Q: The target is the lipase secretion chaperone of Acinetobacter baumannii.

Target sequence: NYTLDRMKILDDSSLSEIEKAKKLKERLEQLPEDWQENLQELSKLDDLHTLTQQIKARNGSAEELRQMRTALVGADATQRLETLDIQRNAWHQRV

Starting binder: MSLKEKFWEEAEKAKGSLDAFARVLVKYRKRRLKADPNAKVDVLIDKALAIEKYGFDPSDLLKLVIENPEIIKNQ

Modelled complex:
Amino acid sequence: NYTLDRMKILDDSSLSEIEKAKKLKERLEQLPEDWQENLQELSKLDDLHTLTQQIKARNGSAEELRQMRTALVGADATQRLETLDIQRNAWHQRV
Amino acid sequence: MSLKEKFWEEAEKAKGSLDAFARVLVKYRKRRLKADPNAKVDVLIDKALAIEKYGFDPSDLLKLVIENPEIIKNQ
């Protein structure tokens, strides 16, 4: 049961967010081939949001965020997300 | 109008309904990858941005689609 497995991973306090991201990606890759790619993609988006919030809640570093994102969605997507973070930060930091 | 531009127009119109918004997301991925199979990262980023812009909760979207698989099957 994918939904239960996902929650077990996300709630496991013995795992770092990077470790959670790796396990979640591995679990997604094990889904039956009849699972639609849309559902797999939405799961990644939800996992990305959840793990980002966990890192932010404990004041985790930018490097931890980068490593988690890369493990879950890959380097290209991570770089694009970092560019967006910089744009958002510049918007909120007016001198 | 490009497929990305049409997506953003449709997402704006769907911003008040989780069901309508989920259908826009699913339709965009299908149409975009049919036209450009190498656009997976672009689609992922566009969906992430739209979810954030319109204030949807990704877990609610995932739950809706899991509970209503016709959203994927019927487009």

A: All structures and binding outcomes here are computed, with no experiment behind them.

Q: Is changing the binder's R to K at position 32 and V to A at 41 predicted to weaken binding?

A: Yes. Neither side chain at 32 makes steady contact. V41, on helix 3, rests against the target's D76, A77 and R80, whereas alanine reaches only R80. Lost packing may contribute, though neither change is tested alone.

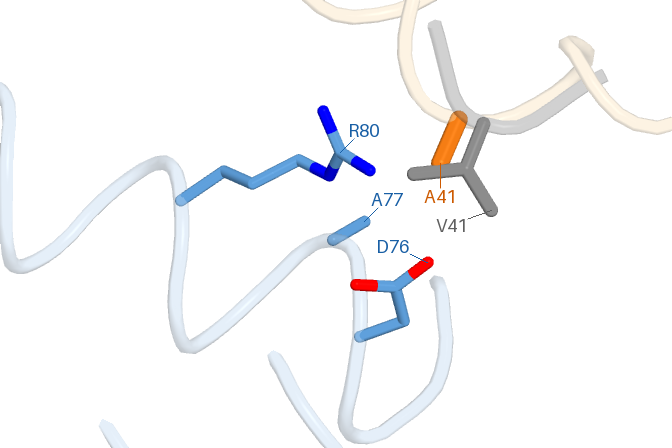
V to A at 41 near the target's D76, A77 and R80, with old side chain gray, new orange and target residues blue. Here and below, any dashes link polar atoms that lie close in one sampled model; the text follows the consensus of the predictions, so the two can differ.

Q: What affinity change is expected from R to P at 29, A to P at 48, L to F at 62 and I to E at 66?

A: A large decrease, with no reliable bound structure. R29 loses its means of forming salt bridges with the target's E37 and E41, and prolines probably disrupt helices 2 and 3.

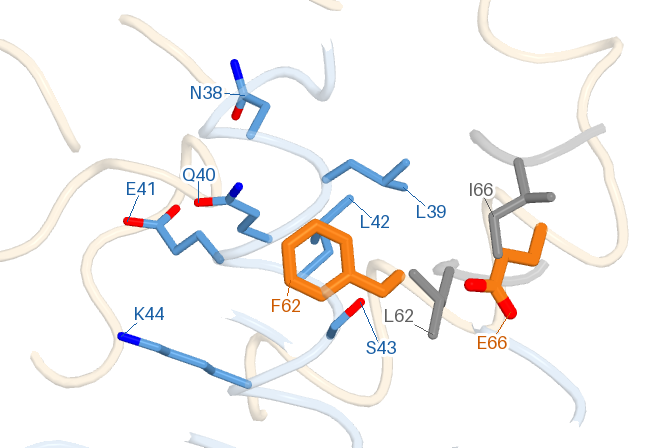
L to F at 62 and I to E at 66, overlaid on the earlier pose near target L39, L42 and S43.

Q: Is V to Y at 26 with S to K at 59 a predicted gain, loss or neutral?

A: A loss. Tyrosine touches the target's N38 as valine does, while lysine trades a backbone hydrogen bond to target D46 for a salt bridge. These contacts don't explain the decline.

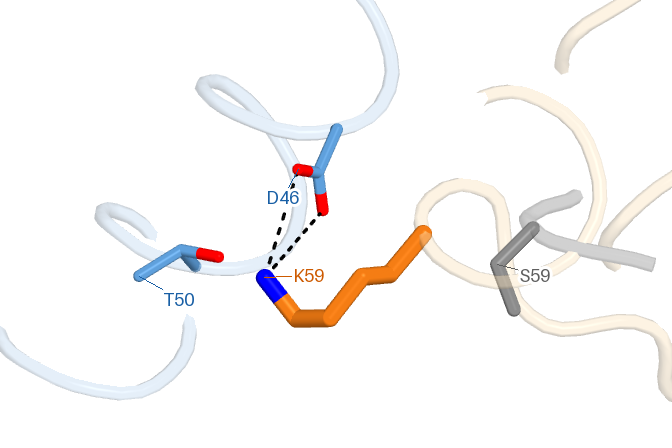
S to K at 59 beside target D46 and T50.

Q: What do L to H at 25 and P to L at 58 do to modelled binding?

A: It weakens. Position 25 loses its faint contact with the target's N38 and L42. Position 58, on helix 4, keeps target D46 but exchanges H49 for L45. Proline may suit the start of this helix better.

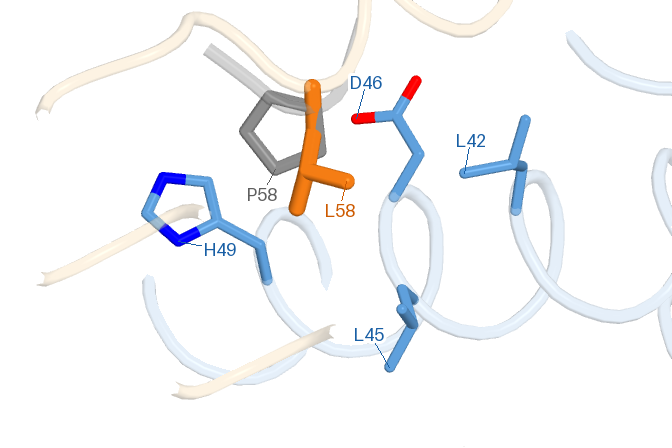
P to L at 58 among target L45, D46 and H49.

Q: Do L to Q at 25, L to I at 44 and 49, and L to D at 62 weaken predicted binding?

A: Yes, severely, leaving no dependable pose. The binder's L62 ordinarily lies against target L42 and S43, where burying a charge is probably costly. The isoleucines also reshape side chains that meet target L45, V73 and L84.

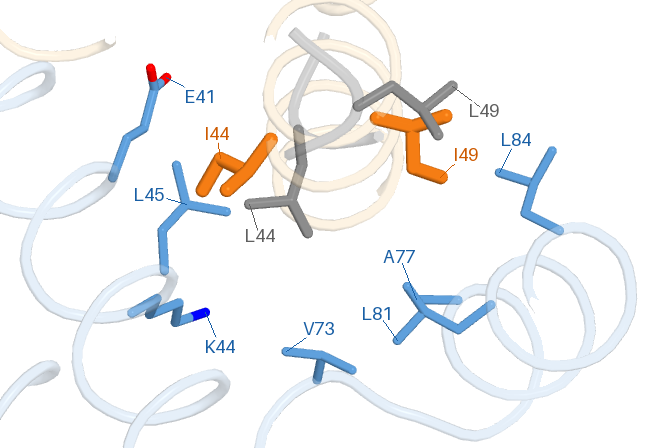
L to I at 44 and 49 near target L45, V73 and L84.

Q: How is affinity expected to respond to R to I at 29, A to P at 48, E to D at 52 and P to L at 58?

A: It falls sharply, and the binder's placement is uncertain. Proline again interrupts helix 3, isoleucine cannot form salt bridges, and the shorter aspartate may struggle to reach the target's R88.

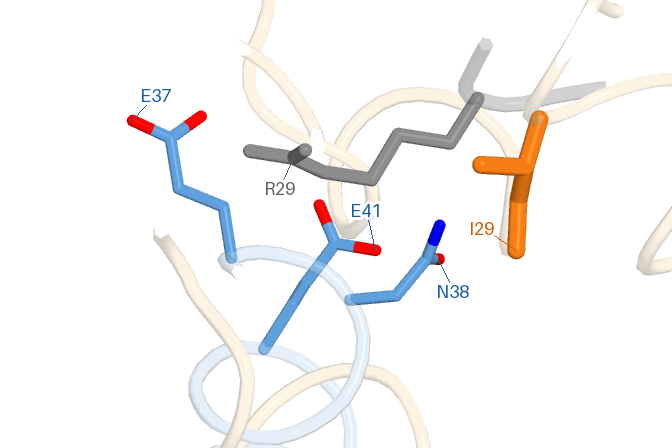
R to I at 29, overlaid on the earlier pose near target E37, N38 and E41.

Q: How would you label R to H at 29, K to L at 47, L to V at 49 and I to W at 72?

A: A predicted gain, making this the best design so far. On helix 5, isoleucine touches the target's Q36 and N38, while tryptophan spreads across D34, W35, N38 and L39. H29 replaces salt bridges with hydrogen bonds to the backbone of target E37 and N38. L47 gives up lysine's polar contacts but stays against target L45, and V49 retains target L84. Broader nonpolar packing plausibly helps, but all four changes are carried forward without individual credit.

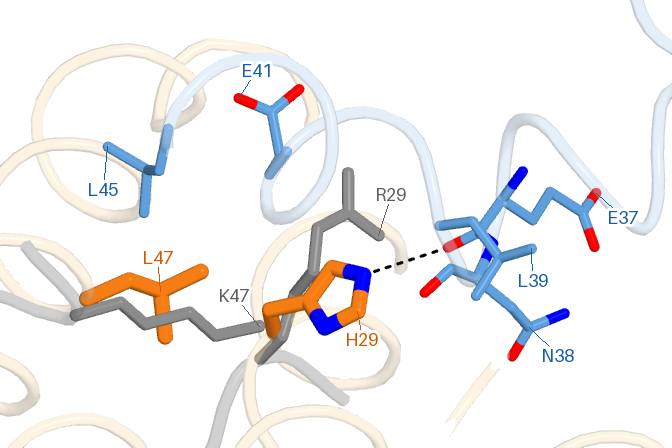
R to H at 29 and K to L at 47 near target E37, N38, E41 and L45.

Q: What consequence do V to R at 26, H to Y at 29, K to M at 40 and K to E at 73 have?

A: Predicted binding becomes much weaker, with no credible pose. Methionine removes the binder's K40 salt bridge to target E41, tyrosine may not fit histidine's space, and glutamate brings negative charge near target D34.

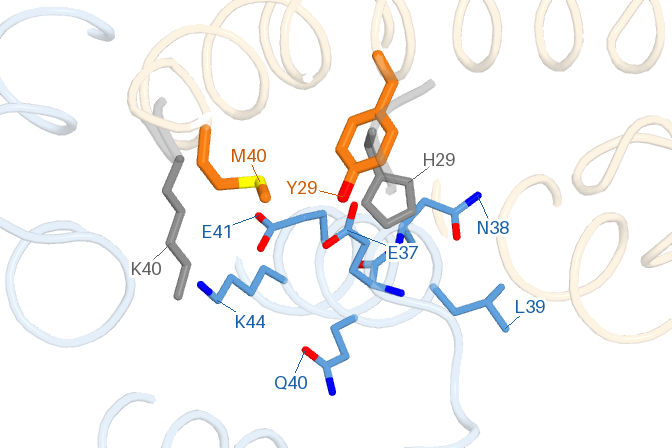
H to Y at 29 and K to M at 40 near target E37, N38 and E41.

Q: Are A to P at 48, I to Q at 51, L to F at 61 and I to K at 66 expected to weaken binding?

A: Yes, greatly, and no convincing complex emerges. Every variant with proline at 48 fares this way, consistent with a damaged helix. Lysine also replaces a nonpolar contact with the target's W35, and phenylalanine may crowd its L42.

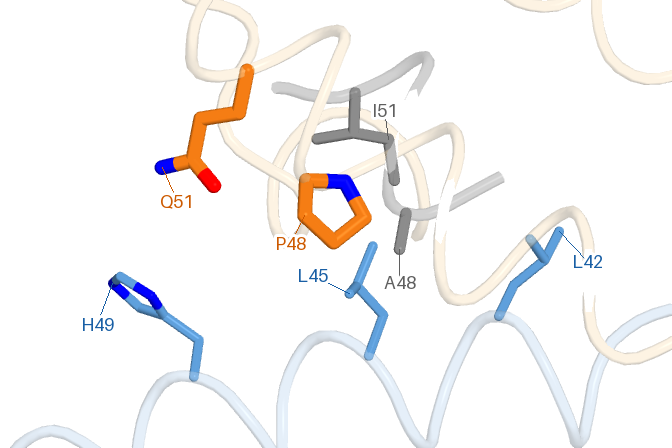
A to P at 48 and I to Q at 51 near target L42, L45 and H49.

Q: What affinity change is predicted for D to E at 42, E to M at 52, P to G at 58 and L to N at 62?

A: A steep decrease, without a trustworthy pose. Methionine cannot form the salt bridge to the target's R88. Glycine and asparagine probably weaken helix 4's packing along target L42, S43, D46 and H49.

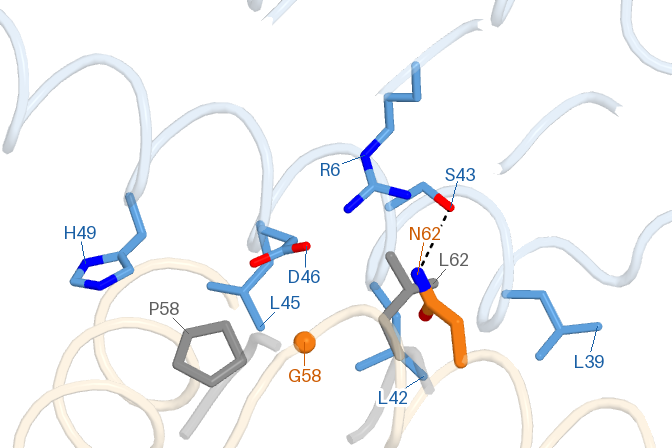
P to G at 58 and L to N at 62 near target L42, S43, D46 and H49.

Q: Gain, loss or neutral for L to V at 33, E to K at 52, P to Y at 58 and I to A at 66?

A: A predicted loss. K52 puts a positive charge beside the target's R88, likely turning attraction into repulsion. A66 loses target W35 and only grazes L39. Y58 adds contact with target L45, apparently without compensating, and position 33 stays marginal.

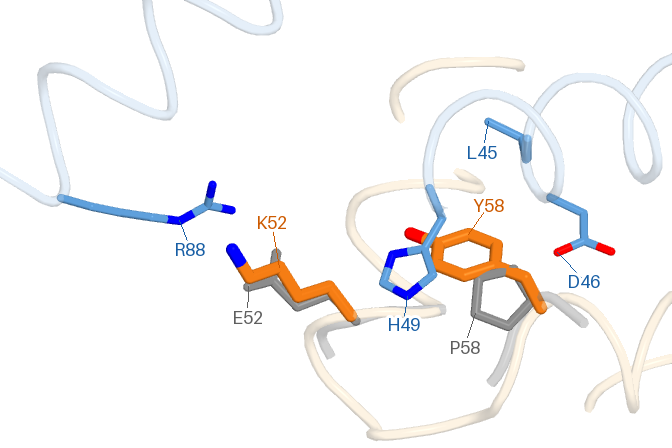
E to K at 52 and P to Y at 58 near target R88, L45, D46 and H49.

Q: What happens to binding with L to Y at 44 and I to L at 66?

A: It is modelled as far weaker. Tyrosine keeps the target's L45 and V73 but loses E41, while position 66 shifts from target W35 to L39. The binder's H29 also loses its hydrogen bond to the backbone of target N38, so the bulky ring may be displacing neighbours.

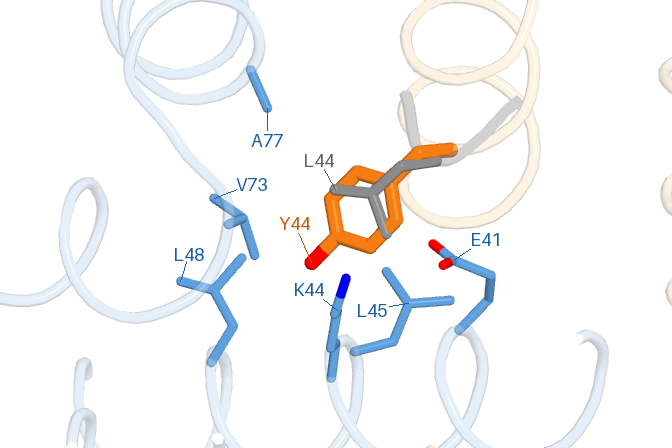
L to Y at 44 among target E41, L45 and V73.

Q: Do H to R at 29, S to Y at 59, W to N at 72 and K to R at 73 weaken computed binding?

A: Yes. R29 restores salt bridges to the target's E37 and E41, and Y59 bonds to its D46 through the backbone. Asparagine at 72, however, reaches only target Q36 and N38. Losing tryptophan's broad coverage is a plausible cause.

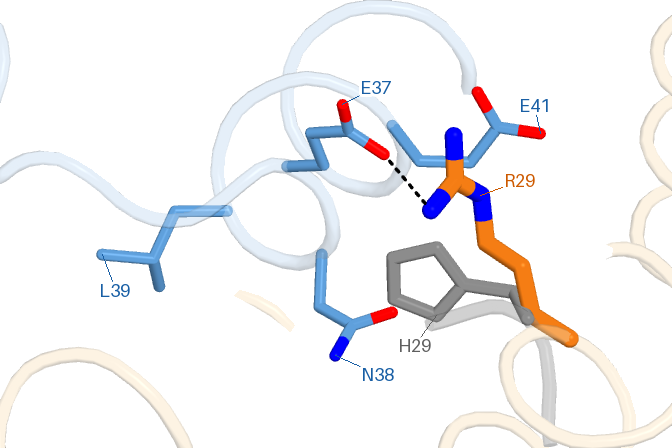
H to R at 29 near target E37, N38 and E41.

Q: What affinity change is expected from H to R at 29 with V to A at 41?

A: An increase, so both join the best design so far. R29 keeps a hydrogen bond to the backbone of target E37 and adds a salt bridge to E41. A41 touches target R80 as well as D76 and A77, and the binder's A48 settles against target L45, suggesting that helix 3 sits closer. Each change also appears in an earlier, weaker variant, so context seems to matter.

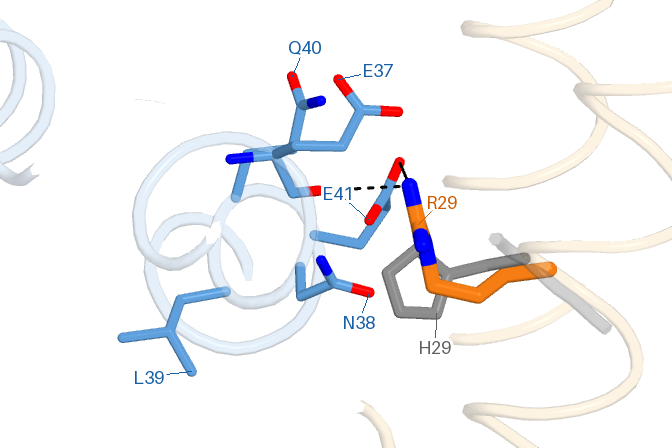
H to R at 29 beside target E37 and E41.

Q: How do you label L to R at 44 with S to N at 59?

A: A large predicted loss, with no settled pose. Arginine brings a long, charged side chain to the target's nonpolar L45 and V73, which probably suits them poorly. Asparagine may also disturb serine's hydrogen bonding to target D46.

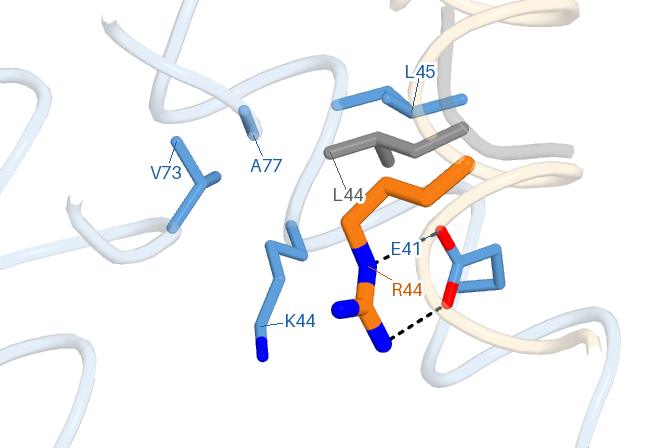
L to R at 44 near target E41, L45 and V73.

Q: What effect do L to F at 44 and A to I at 48 have?

A: Predicted binding becomes far weaker. Phenylalanine keeps leucine's contacts and adds the target's K44 and L48, while isoleucine stays on target L45. Extra contact doesn't explain a decline, though two larger side chains may crowd this patch.

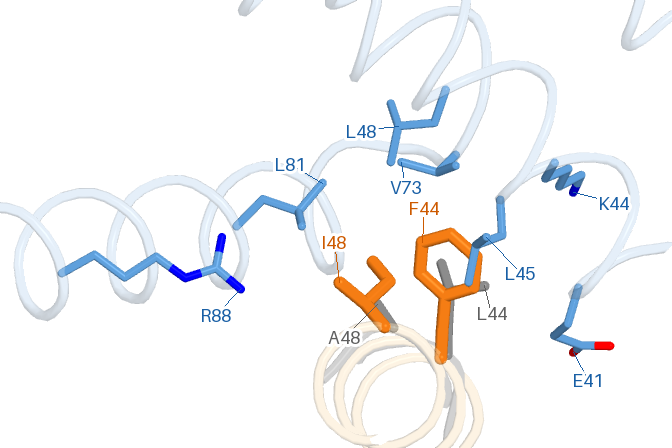
L to F at 44 and A to I at 48 near target K44, L45, L48 and V73.

Q: Which design is best overall?

A: The one combining V to A at 41, K to L at 47, L to V at 49 and I to W at 72, with arginine back at 29. It is predicted to bind far better than the start, through a confidently modelled interface.

Final binder: MSLKEKFWEEAEKAKGSLDAFARVLVKYRKRRLKADPNAKADVLIDLAVAIEKYGFDPSDLLKLVIENPEIWKNQ

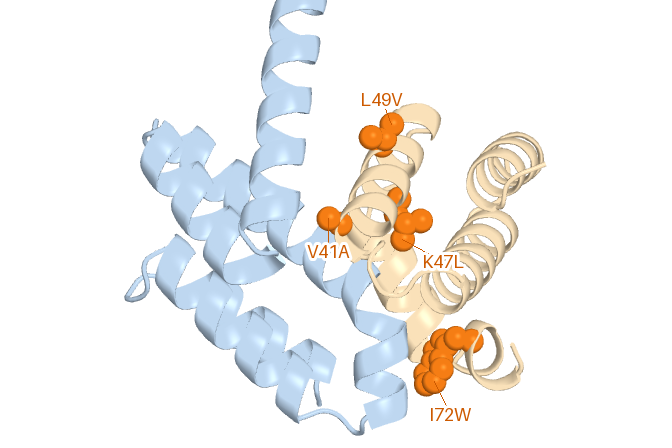
The final complex, target pale blue and binder pale orange, with side chains differing from the start as orange spheres.

Q: What does this target want from a binder?

A: The predictions favor close nonpolar packing along its helices: binder L44 against target L45 and V73, I45 against L81, V49 against L84, P58 against H49, L62 against L42, I66 against L39, and a broad aromatic at 72 across D34, W35 and N38. Small alanines at binder positions 41 and 48 fit the best model, as does leucine at 47.

Around this core they favor complementary polar groups: binder R29 with target E41, D42 with R80, E52 with R88, K73 with D34, and S59 hydrogen bonding to D46.

They disfavor proline within helices, bulk or charge at 44, replacing L62 or P58, and positive charge at 52. Because the changes always come in groups, these preferences are inferences.